The starting design is a 79-residue minibinder that rests its first and third helices against the bacterial ribosomal RNA large subunit methyltransferase H. All structures and binding effects here are inferred by computation, not measured.

Target sequence: MPIQIIAVGKQREGHHQLAQEYERRLSRFCKLSVIEVPDEKDPGTASDALVKRALEAEGKRILDRIKPQDVVVALCIEGQMMTSEALSQRVKTWHDQSLSVSFVIGGSLGLADEVIRRADLKMSLSRMTFPHQLARVMLLEQLYRSYKIISGERYHK

Starting sequence: NSSDAEIMKEISKIVYNKMLPGDPNAKEFAAAMLEKFKAYDTDVDQMSILFDFFAYAEEKGPKNLEEALEVIDEFFAMQ

In silico complex, binder last:
């Protein structure tokens, strides 16, 4: 099952080793690719119009990586909170249907409206807002947990 | 690993500040969390347990530092 994670911006150096370990562990379950698209400079407290233009540019880069048949999962604060069991059932269904899945993580500005409208599922990893670079690590952990649940392995030392 | 301790500390503080906005005790809460992680060997195991803890703590809804510390002890007693 091909899974891609499309993340806006570069990964923070201190998170790199943990993310790589999850990617290594996930490689036995799925064909995972992590795609970084360039972020736009944050215009600060300037205008909403400048923020909107930045989001639209980031959004285009995201959408250019998505195929029409992809199941698109947008990570956003307003998304549905899912238990690990519920997410694992979604992952199992996508796997059994031989679907291609793209998870999308916005940058510091969030996600463009057109990306959210394209999404087949809007998902929240937590009711709490985390920095976007932690969201990538959290997604990797949840995907790994999903495959461990599907395989009947305990996620325990 | 010191980089993983920093990630765990950062995440623990974020969780505390969301549970108890304006409460000044995020450092003490994060220290209590890190003390519990001494029992675990790998970064992935620590991250998994931290994620399980978030779900547990959110369900328990502690109202102050004392209750938050009790939630830590309750959770890790079950591990």
């Amino acid at each position: 099952m091909p899974i891609q994670i499309i993340a806006v911006g570069k990964q923070r150096e201190g998170h790199h080793q943990l993310a790589q370990e999850y990617e290594r562990r996930l490689s036995r379950f799925c064909k995972l690719s992590v795609i970084e698209v360039p972020d736009e400079k944050d215009p600060g407290t300037a205008s909403d119009a400048l923020v909107k233009r930045a989001l639209e540019a980031e959004g285009k880069r995201i959408l250019d990586r998505i195929k029409p048949q992809d199941v698109v999962v947008a990570l956003c604060i307003e998304g549905q909170m899912m238990t690990s069991e519920a997410l694992s059932q979604r992952v199992k269904t996508w796997h059994d249907q031989s679907l291609s899945v793209s998870f999308v993580i916005g940058g510091s500005l969030g996600l463009a409206d057109e990306v959210i409208r394209r999404a087949d599922l809007k998902m929240s990893l937590s009711r709490m807002t985390f920095p976007h670079q932690l969201a990538r690590v959290m997604l990797l952990e949840q995907l790994y947990r999903s495959y461990k649940i599907i395989s009947g392995e305990r996620y325990h030392k | 690993n010191s980089s993983d301790a920093e990630i765990m500390k950062e995440i623990s503080k974020i969780v505390y500040n969301k549970m108890l906005p304006g409460d000044p005790n995020a450092k003490e809460f994060a220290a209590a969390m890190l003390e519990k992680f001494k029992a675990y060997d790998t970064d992935v195991d620590q991250m998994s347990i931290l994620f399980d803890f978030f779900a547990y703590a959110e369900e328990k809804g502690p109202k102050n530092l004392e209750e938050a510390l009790e939630v830590i002890d309750e959770f890790f007693a079950m591990q």

On binder helix 1, Ile7 lies against target His15, while Glu10, Ile11, Ile14 and Val15 cover a patch formed by target Met128, Phe130, Pro131 and Leu134. On helix 3, Val44, Met47 and Phe51 meet the target helices bearing Leu18, Tyr22, Met138 and Glu141. Binder Ser48 touches target Tyr155, and Phe54 meets target Phe130. Asp52 and Glu58 form salt bridges with target Arg145 and Arg127, respectively. Each variant is compared with the parent sequence, meaning the best design so far.

## Variant 1: positions 11 and 51

Swapping isoleucine 11 to phenylalanine and phenylalanine 51 to histidine is predicted to be harmful. In the parent sequence, Ile11 sits on target Phe130 and Leu134, and Phe51 on target Met138 and Glu141. The variant cannot be placed reliably, so crowding at 11 and excess polarity at 51 are only possible explanations.

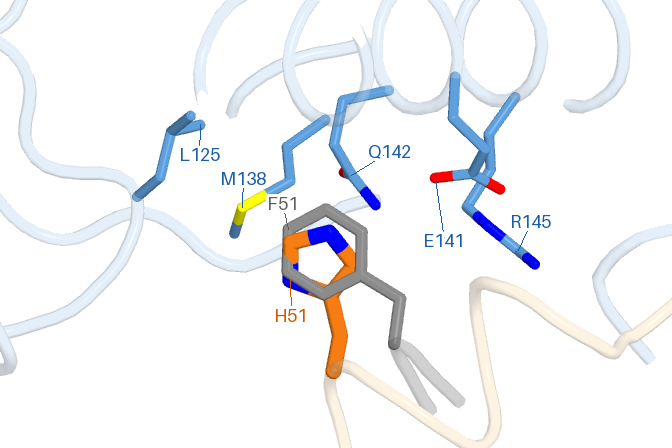
Phenylalanine 51 to histidine, with the old side chain gray, the new one orange, and target residues including Met138 and Glu141 blue. Only one of the repeated predictions is pictured each time, with dashes for its possible hydrogen bonds; a bond that most other predictions lack is treated as absent in the text.

## Variant 2: positions 1 and 18

Asparagine 1 to glycine with lysine 18 to alanine is predicted to be harmless but no real help, so the parent sequence stays. Position 1 has no lasting contact either way. Lys18 only grazes target Thr129, whereas Ala18 rests on target Met128. New hydrogen bonds to target Gln17 and Tyr22 may offset a lost contact between binder Met47 and target Glu141.

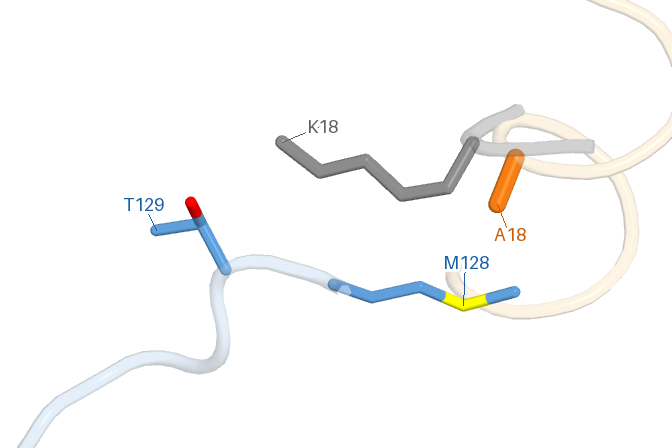
Lysine 18 to alanine, beside target Met128 and Thr129.

## Variant 3: positions 11 and 48

With isoleucine 11 to alanine and serine 48 to glutamate, computed binding goes down. No dependable model of the complex emerges. Alanine probably covers less of target Phe130 and Leu134, and glutamate, replacing a serine that touches target Tyr155, may be repelled by nearby target Glu141.

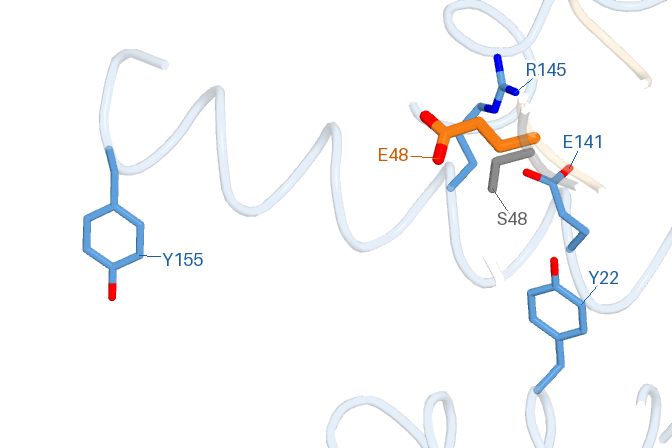
Serine 48 to glutamate, among target Tyr22, Glu141, Arg145 and Tyr155.

## Variant 4: positions 47 and 58

Methionine 47 to phenylalanine and glutamate 58 to leucine are together predicted to boost binding greatly, and both enter the parent sequence. Phe47 keeps methionine's contact with target Leu18 but not with Glu141. Leu58 gives up the salt bridge to target Arg127 and lies against target Met128. The binder shifts, and its Glu10 gains hydrogen bonds to the backbone of target Gly14 and His15. Better matching of nonpolar surfaces is a plausible cause, though neither swap is tested alone.

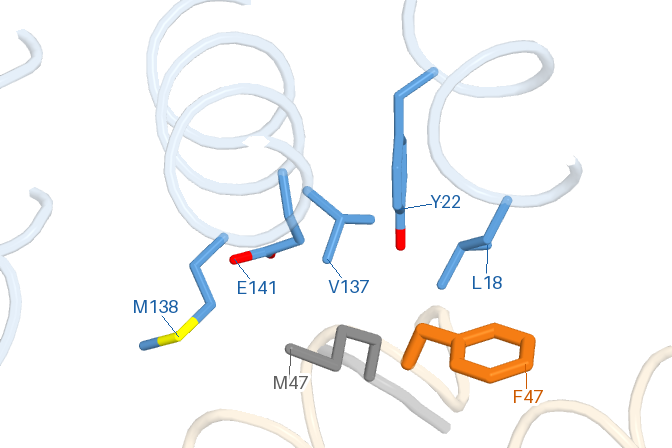
Methionine 47 to phenylalanine, with target Leu18, Tyr22, Val137, Met138 and Glu141.

## Variant 5: positions 14 and 51

The variant carrying isoleucine 14 to glutamate and phenylalanine 51 to methionine is predicted to bind much more weakly. Position 14 trades packing against target Pro131, Gln133 and Leu134 for a salt bridge with target Arg12. Where Phe51 reaches target Leu18, Val137, Met138 and Glu141, Met51 retains only Met138. The binder moves and loses its Glu10 hydrogen bonds, so the new bridge may be too little compensation in this arrangement.

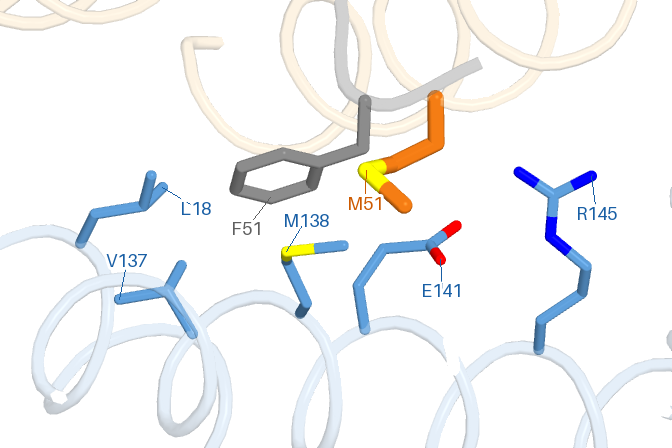
Phenylalanine 51 to methionine, near target Leu18, Val137, Met138 and Glu141.

## Variant 6: positions 2 and 18

Changing serine 2 to leucine and lysine 18 to alanine is predicted to diminish binding. Previously free, position 2 now packs against target Gln17 and Glu21, and its backbone hydrogen-bonds to target Glu21 and Arg25. Ala18 keeps little of lysine's contact with target Thr129 and Pro131. The binder repositions and its Glu10 hydrogen bonds vanish, suggesting that the gains at its N terminus come at a greater cost along helix 1.

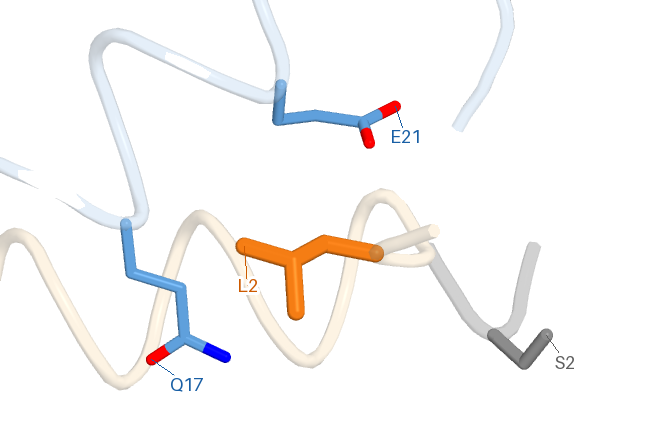
Serine 2 to leucine by target Gln17 and Glu21, with the old binder overlaid on the new pose.

## Variant 7: positions 45 and 52

Computed binding goes down sharply with aspartate 45 to leucine and aspartate 52 to leucine. In the parent sequence, Asp45 hydrogen-bonds to target Tyr22 and pairs with target Arg25, while Asp52 pairs with target Arg145. Leucine can make none of these bonds, a likely reason that the variant finds no convincing placement.

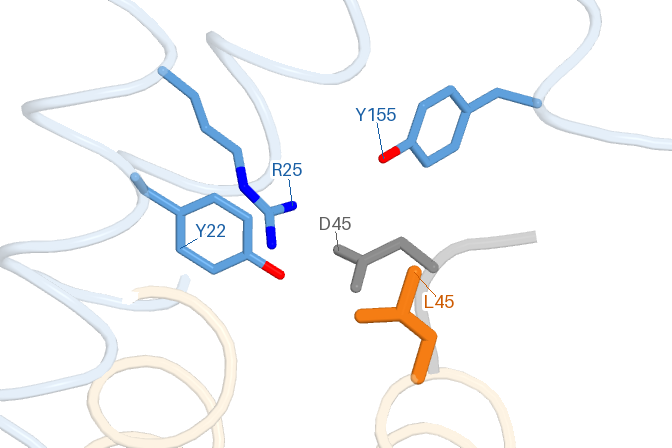
Aspartate 45 to leucine near target Tyr22, Arg25 and Tyr155, with the variant overlaid on the earlier pose.

## Variant 8: positions 47 and 59

Phenylalanine 47 to threonine with glutamate 59 to aspartate is predicted to be very harmful. Before the swaps, Phe47 leans on target Leu18 and Glu59 forms a salt bridge with target Arg127. Both replacements are shorter and may fall short of those partners, but the modelled complex is too uncertain to tell.

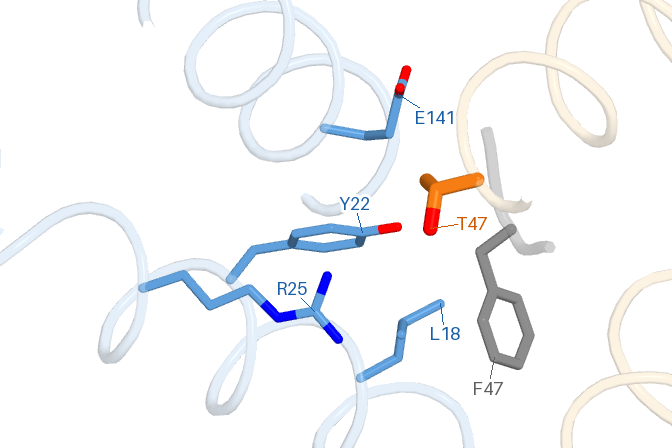
Phenylalanine 47 to threonine near target Leu18, Tyr22 and Glu141, with the variant superimposed on the earlier pose.

## Variant 9: positions 22 and 58

Swapping glycine 22 to glutamate and leucine 58 to glutamate is predicted to diminish binding severely. Position 22 stays clear of the target. Glu58 keeps leucine's contact with target Met128, hydrogen-bonds to its backbone and touches target Arg127, but the binder shifts and sheds its Glu10 hydrogen bonds. A charge may suit the methionine poorly, or the binder's loop may need glycine's flexibility.

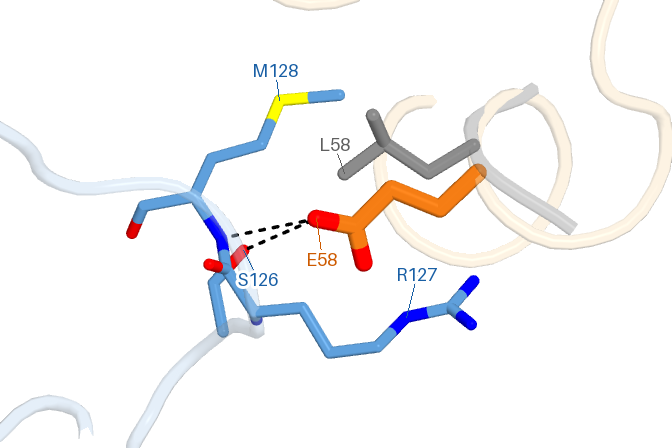
Leucine 58 to glutamate by target Ser126, Arg127 and Met128, with the old binder overlaid on the new pose.

## Variant 10: positions 14 and 43

With isoleucine 14 to glutamate and aspartate 43 to isoleucine, computed binding goes up, and both swaps are kept. Glu14 leaves target Pro131, Gln133 and Leu134 for a salt bridge to target Arg12 and a hydrogen bond to target His15. Ile43 reaches target Leu18, where aspartate had no stable partner, and the binder settles into a new position. Glu14 also appears in variant 5, so its value seems to depend on the accompanying swap and the resulting fit.

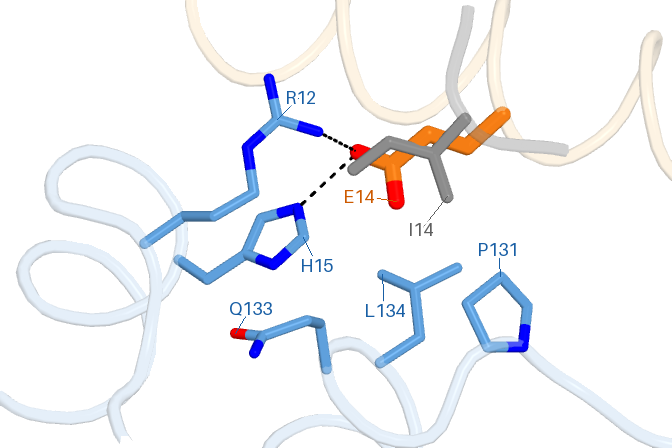
Isoleucine 14 to glutamate, with target Arg12, His15, Pro131, Gln133 and Leu134.

## Variant 11: positions 14 and 52

Glutamate 14 to lysine plus aspartate 52 to valine is predicted to be strongly harmful. Lys14 loses the bonds to target Arg12 and His15, merely brushing His15 and Leu134. Val52 hardly reaches target Arg145, the aspartate's partner. Losing both salt bridges probably explains much of this, and lysine may also repel Arg12.

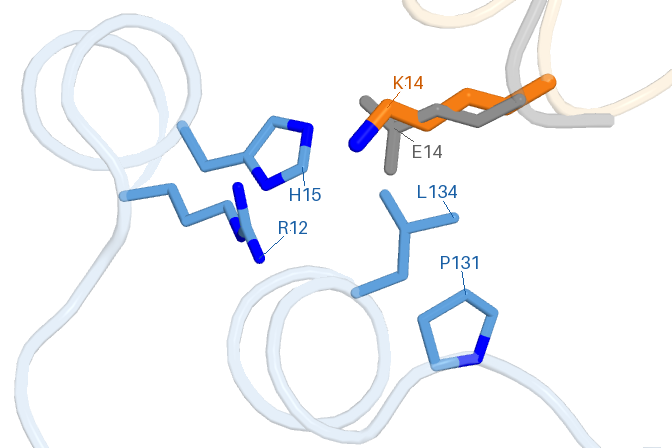
Glutamate 14 to lysine, near target Arg12, His15 and Leu134.

## Variant 12: positions 14 and 52

A binder with glutamate 14 to leucine and aspartate 52 to glutamate is predicted to bind more weakly. Leu14 rests on target Leu134 instead of bonding to target Arg12 and His15. Glu52 preserves the salt bridge to target Arg145, although the backbone of binder Ser48 loses its hydrogen bond to that arginine. The surviving bridge may be why the decline is milder than in variant 11.

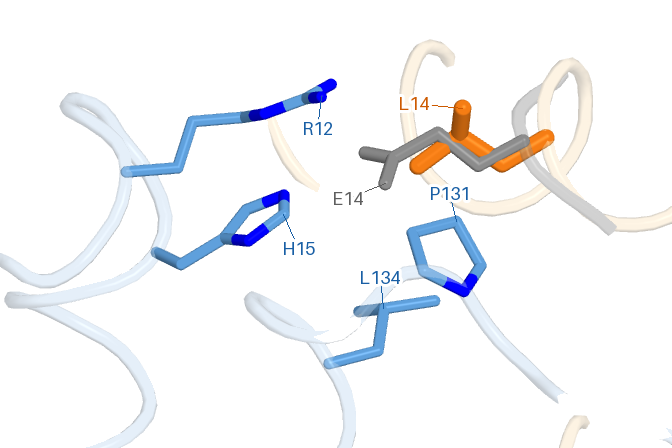
Glutamate 14 to leucine, beside target Arg12, His15 and Leu134.

## Variant 13: positions 47 and 48

Computed binding drops steeply on changing phenylalanine 47 to histidine and serine 48 to aspartate. By now, the parent sequence has Phe47 nestled among target Leu18, Tyr22, Val137, Met138 and Glu141, with Ser48 hydrogen-bonded to target Glu141 and Arg145. The variant has no trustworthy placement. Histidine is probably too polar for this largely nonpolar pocket, and aspartate would face a like charge on Glu141.

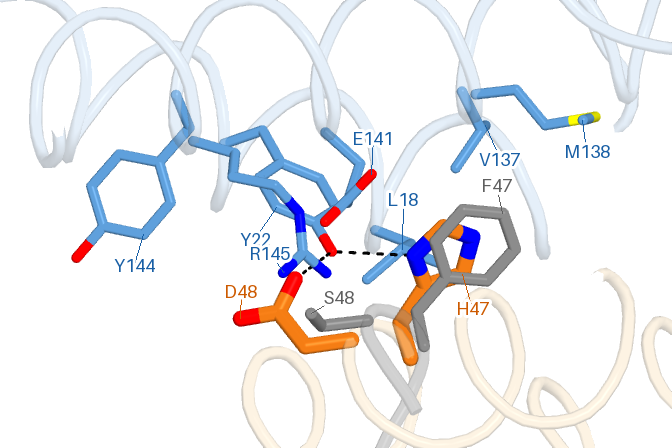
Phenylalanine 47 to histidine and serine 48 to aspartate, among target Leu18, Tyr22, Met138, Glu141 and Arg145.

## Variant 14: positions 44 and 51

Valine 44 to tyrosine combined with phenylalanine 51 to valine is predicted to diminish binding greatly. Tyr44 stays on target Glu21, Tyr22 and Arg25 and adds a backbone hydrogen bond to Tyr22, but loses target Tyr144. Val51 keeps target Met138 and loses target Gln142. Tyrosine may be too bulky for its site, or valine too short for the space left by the ring.

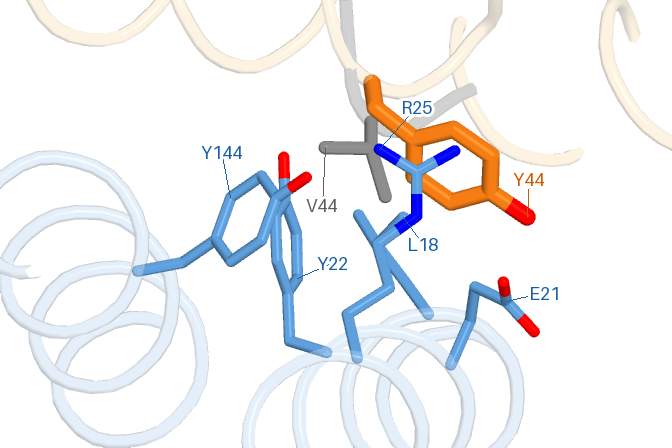
Valine 44 to tyrosine, with target Glu21, Tyr22, Arg25 and Tyr144.

## Variant 15: positions 47 and 48

With phenylalanine 47 to tyrosine and serine 48 to arginine, the design is predicted to bind far more weakly. Tyr47 retains the pocket contacts and adds target Leu134. Arg48 lies against target Glu141 and Tyr155 but lacks serine's hydrogen bonds to target Glu141 and Arg145. The cost may come from burying a hydroxyl, or from placing a large positive side chain near Arg145.

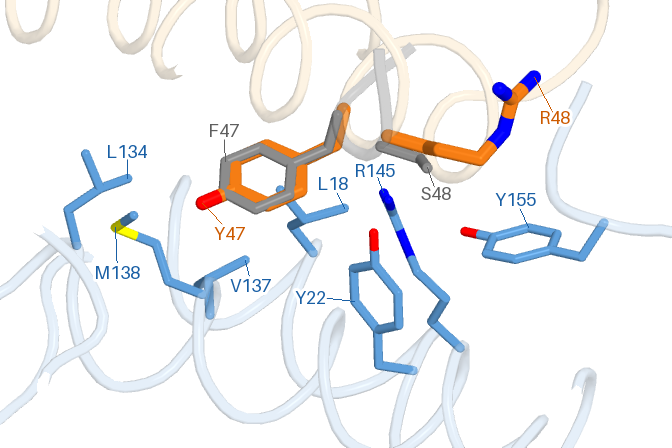
Phenylalanine 47 to tyrosine and serine 48 to arginine, near target Leu18, Tyr22, Leu134, Arg145 and Tyr155.

## Variant 16: positions 1 and 54

Swapping asparagine 1 to glycine and phenylalanine 54 to isoleucine is predicted to be helpful, and the variant becomes the parent sequence. Position 1, formerly free, skims target Glu13 and Gln17, while Ile54 meets target Phe130 as the ring did. The benefit may be indirect: the backbone of binder Ser2 now hydrogen-bonds to target Gln17, and binder Lys18 and Met19 reach target Met128.

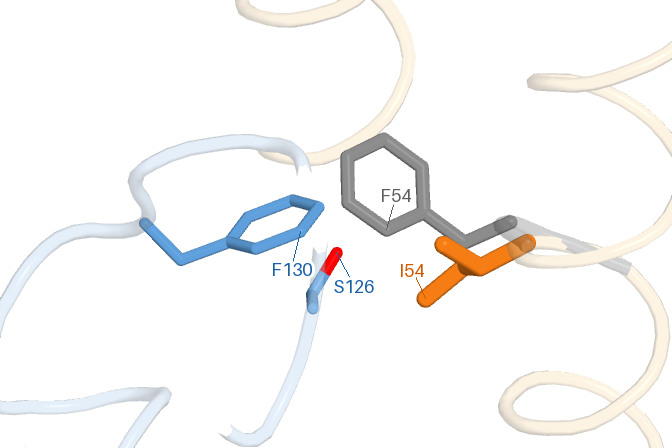
Phenylalanine 54 to isoleucine, beside target Ser126 and Phe130.

## Variant 17: positions 14 and 44

Glutamate 14 to isoleucine with valine 44 to proline is predicted to be highly harmful. Ile14 exchanges the hydrogen bond to target His15 for packing against target Phe130 and Pro131. Pro44 keeps most of valine's neighbours, gaining target Leu18 and losing target Tyr144. Binder Ser2 and Ile7 also let go of target Gln17. The lost polar bonds may matter, as may proline's constraint on the helix backbone.

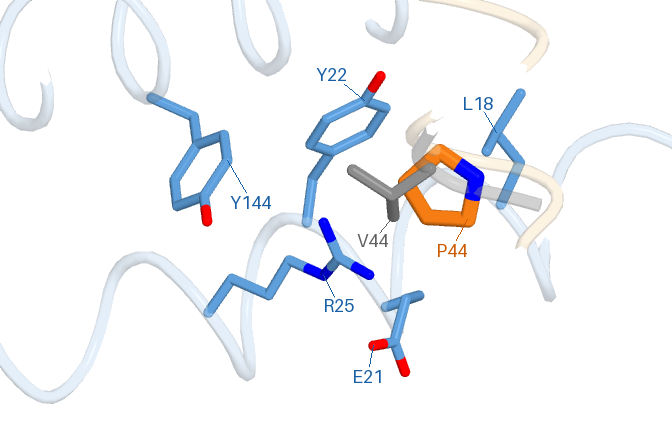
Valine 44 to proline, among target Leu18, Glu21, Tyr22, Arg25 and Tyr144.

## Variant 18: positions 18 and 51

The variant with lysine 18 to alanine and phenylalanine 51 to methionine is predicted to bind more tightly, and both swaps carry forward. Ala18 keeps target Met128 and Phe130 while releasing Thr129 and Pro131. Met51 matches the ring's contacts with target Met138, Glu141 and Gln142, a fuller fit than in variant 5. Elsewhere, binder Glu14 gains target Pro131 and Ile54 gains target Met128, but hydrogen bonds to target Arg25 and Arg145 are lost. These mixed changes do not clearly explain the improvement.

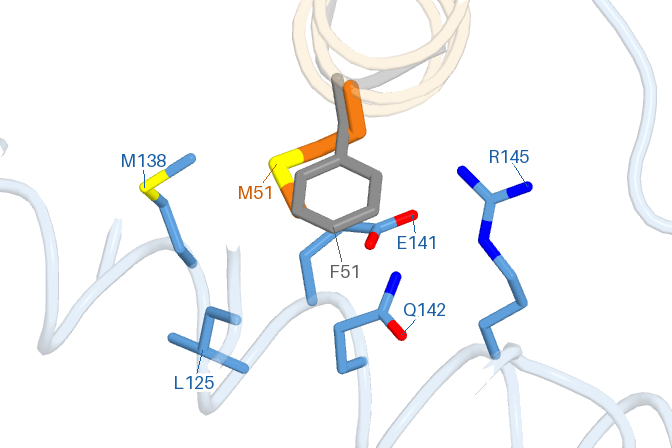
Phenylalanine 51 to methionine, with target Met138, Glu141 and Gln142.

## Variant 19: positions 14 and 79

After glutamate 14 to threonine and glutamine 79 to tryptophan, computed binding goes down, and the parent sequence stands. Thr14 touches target Pro131 and Leu134 but forfeits the bonds to target Arg12 and His15. Neither residue at 79 engages the target, making position 14 the likelier cause.

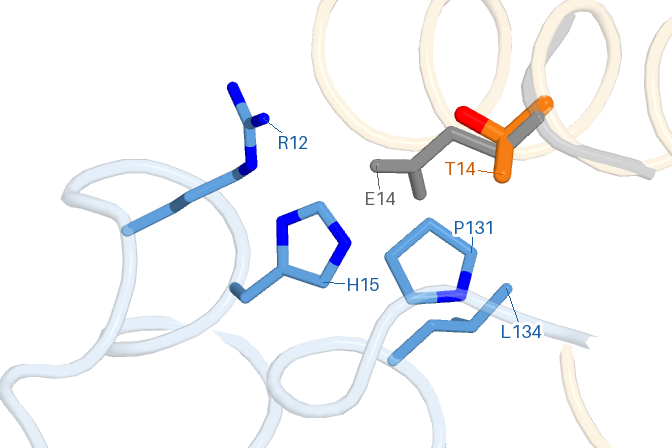
Glutamate 14 to threonine, near target Arg12, His15, Pro131 and Leu134.

## What the target wants

The best design overall is variant 18, which combines the swaps of variants 4, 10, 16 and 18. Its interface is modelled with confidence, and it is predicted to bind far more tightly than the start.

Final sequence: GSSDAEIMKEISKEVYNAMLPGDPNAKEFAAAMLEKFKAYDTIVDQFSILMDFIAYALEKGPKNLEEALEVIDEFFAMQ

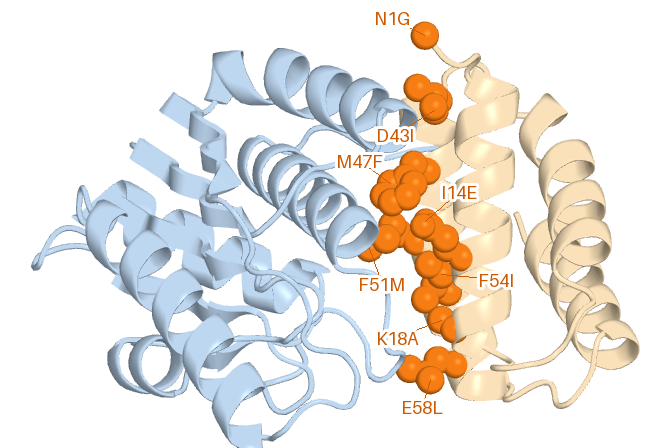
The final complex, with the target pale blue, the binder pale orange, and side chains that differ from the start as orange spheres.

The predictions favor a nonpolar centre on binder helix 3. Phe47 fills the pocket lined by target Leu18, Tyr22, Leu134, Val137 and Met138, flanked by Ile43, a compact Val44 and a long hydrophobic side chain at 51. A second nonpolar group, binder Ala18, Met19, Ile54 and Leu58, covers the target loop at Met128 and Phe130, while Ile11 rests on target His15 and Leu134.

Around these patches, they favor specific polar partners: glutamate at 14 for target Arg12 and His15, aspartate at 52 for target Arg145, and a small, neutral serine at 48 for target Glu141.

They disfavor variants with polar groups at 47, charges at 48, tyrosine or proline at 44, histidine or valine at 51, glutamate at 58, phenylalanine or alanine at 11, or nonpolar replacements for the aspartates at 45 and 52. Because the swaps come in pairs, each preference is an inference. Glu14, Ala18 and Met51 all appear in both poorer and better variants, so each is best judged together with the rest of the interface.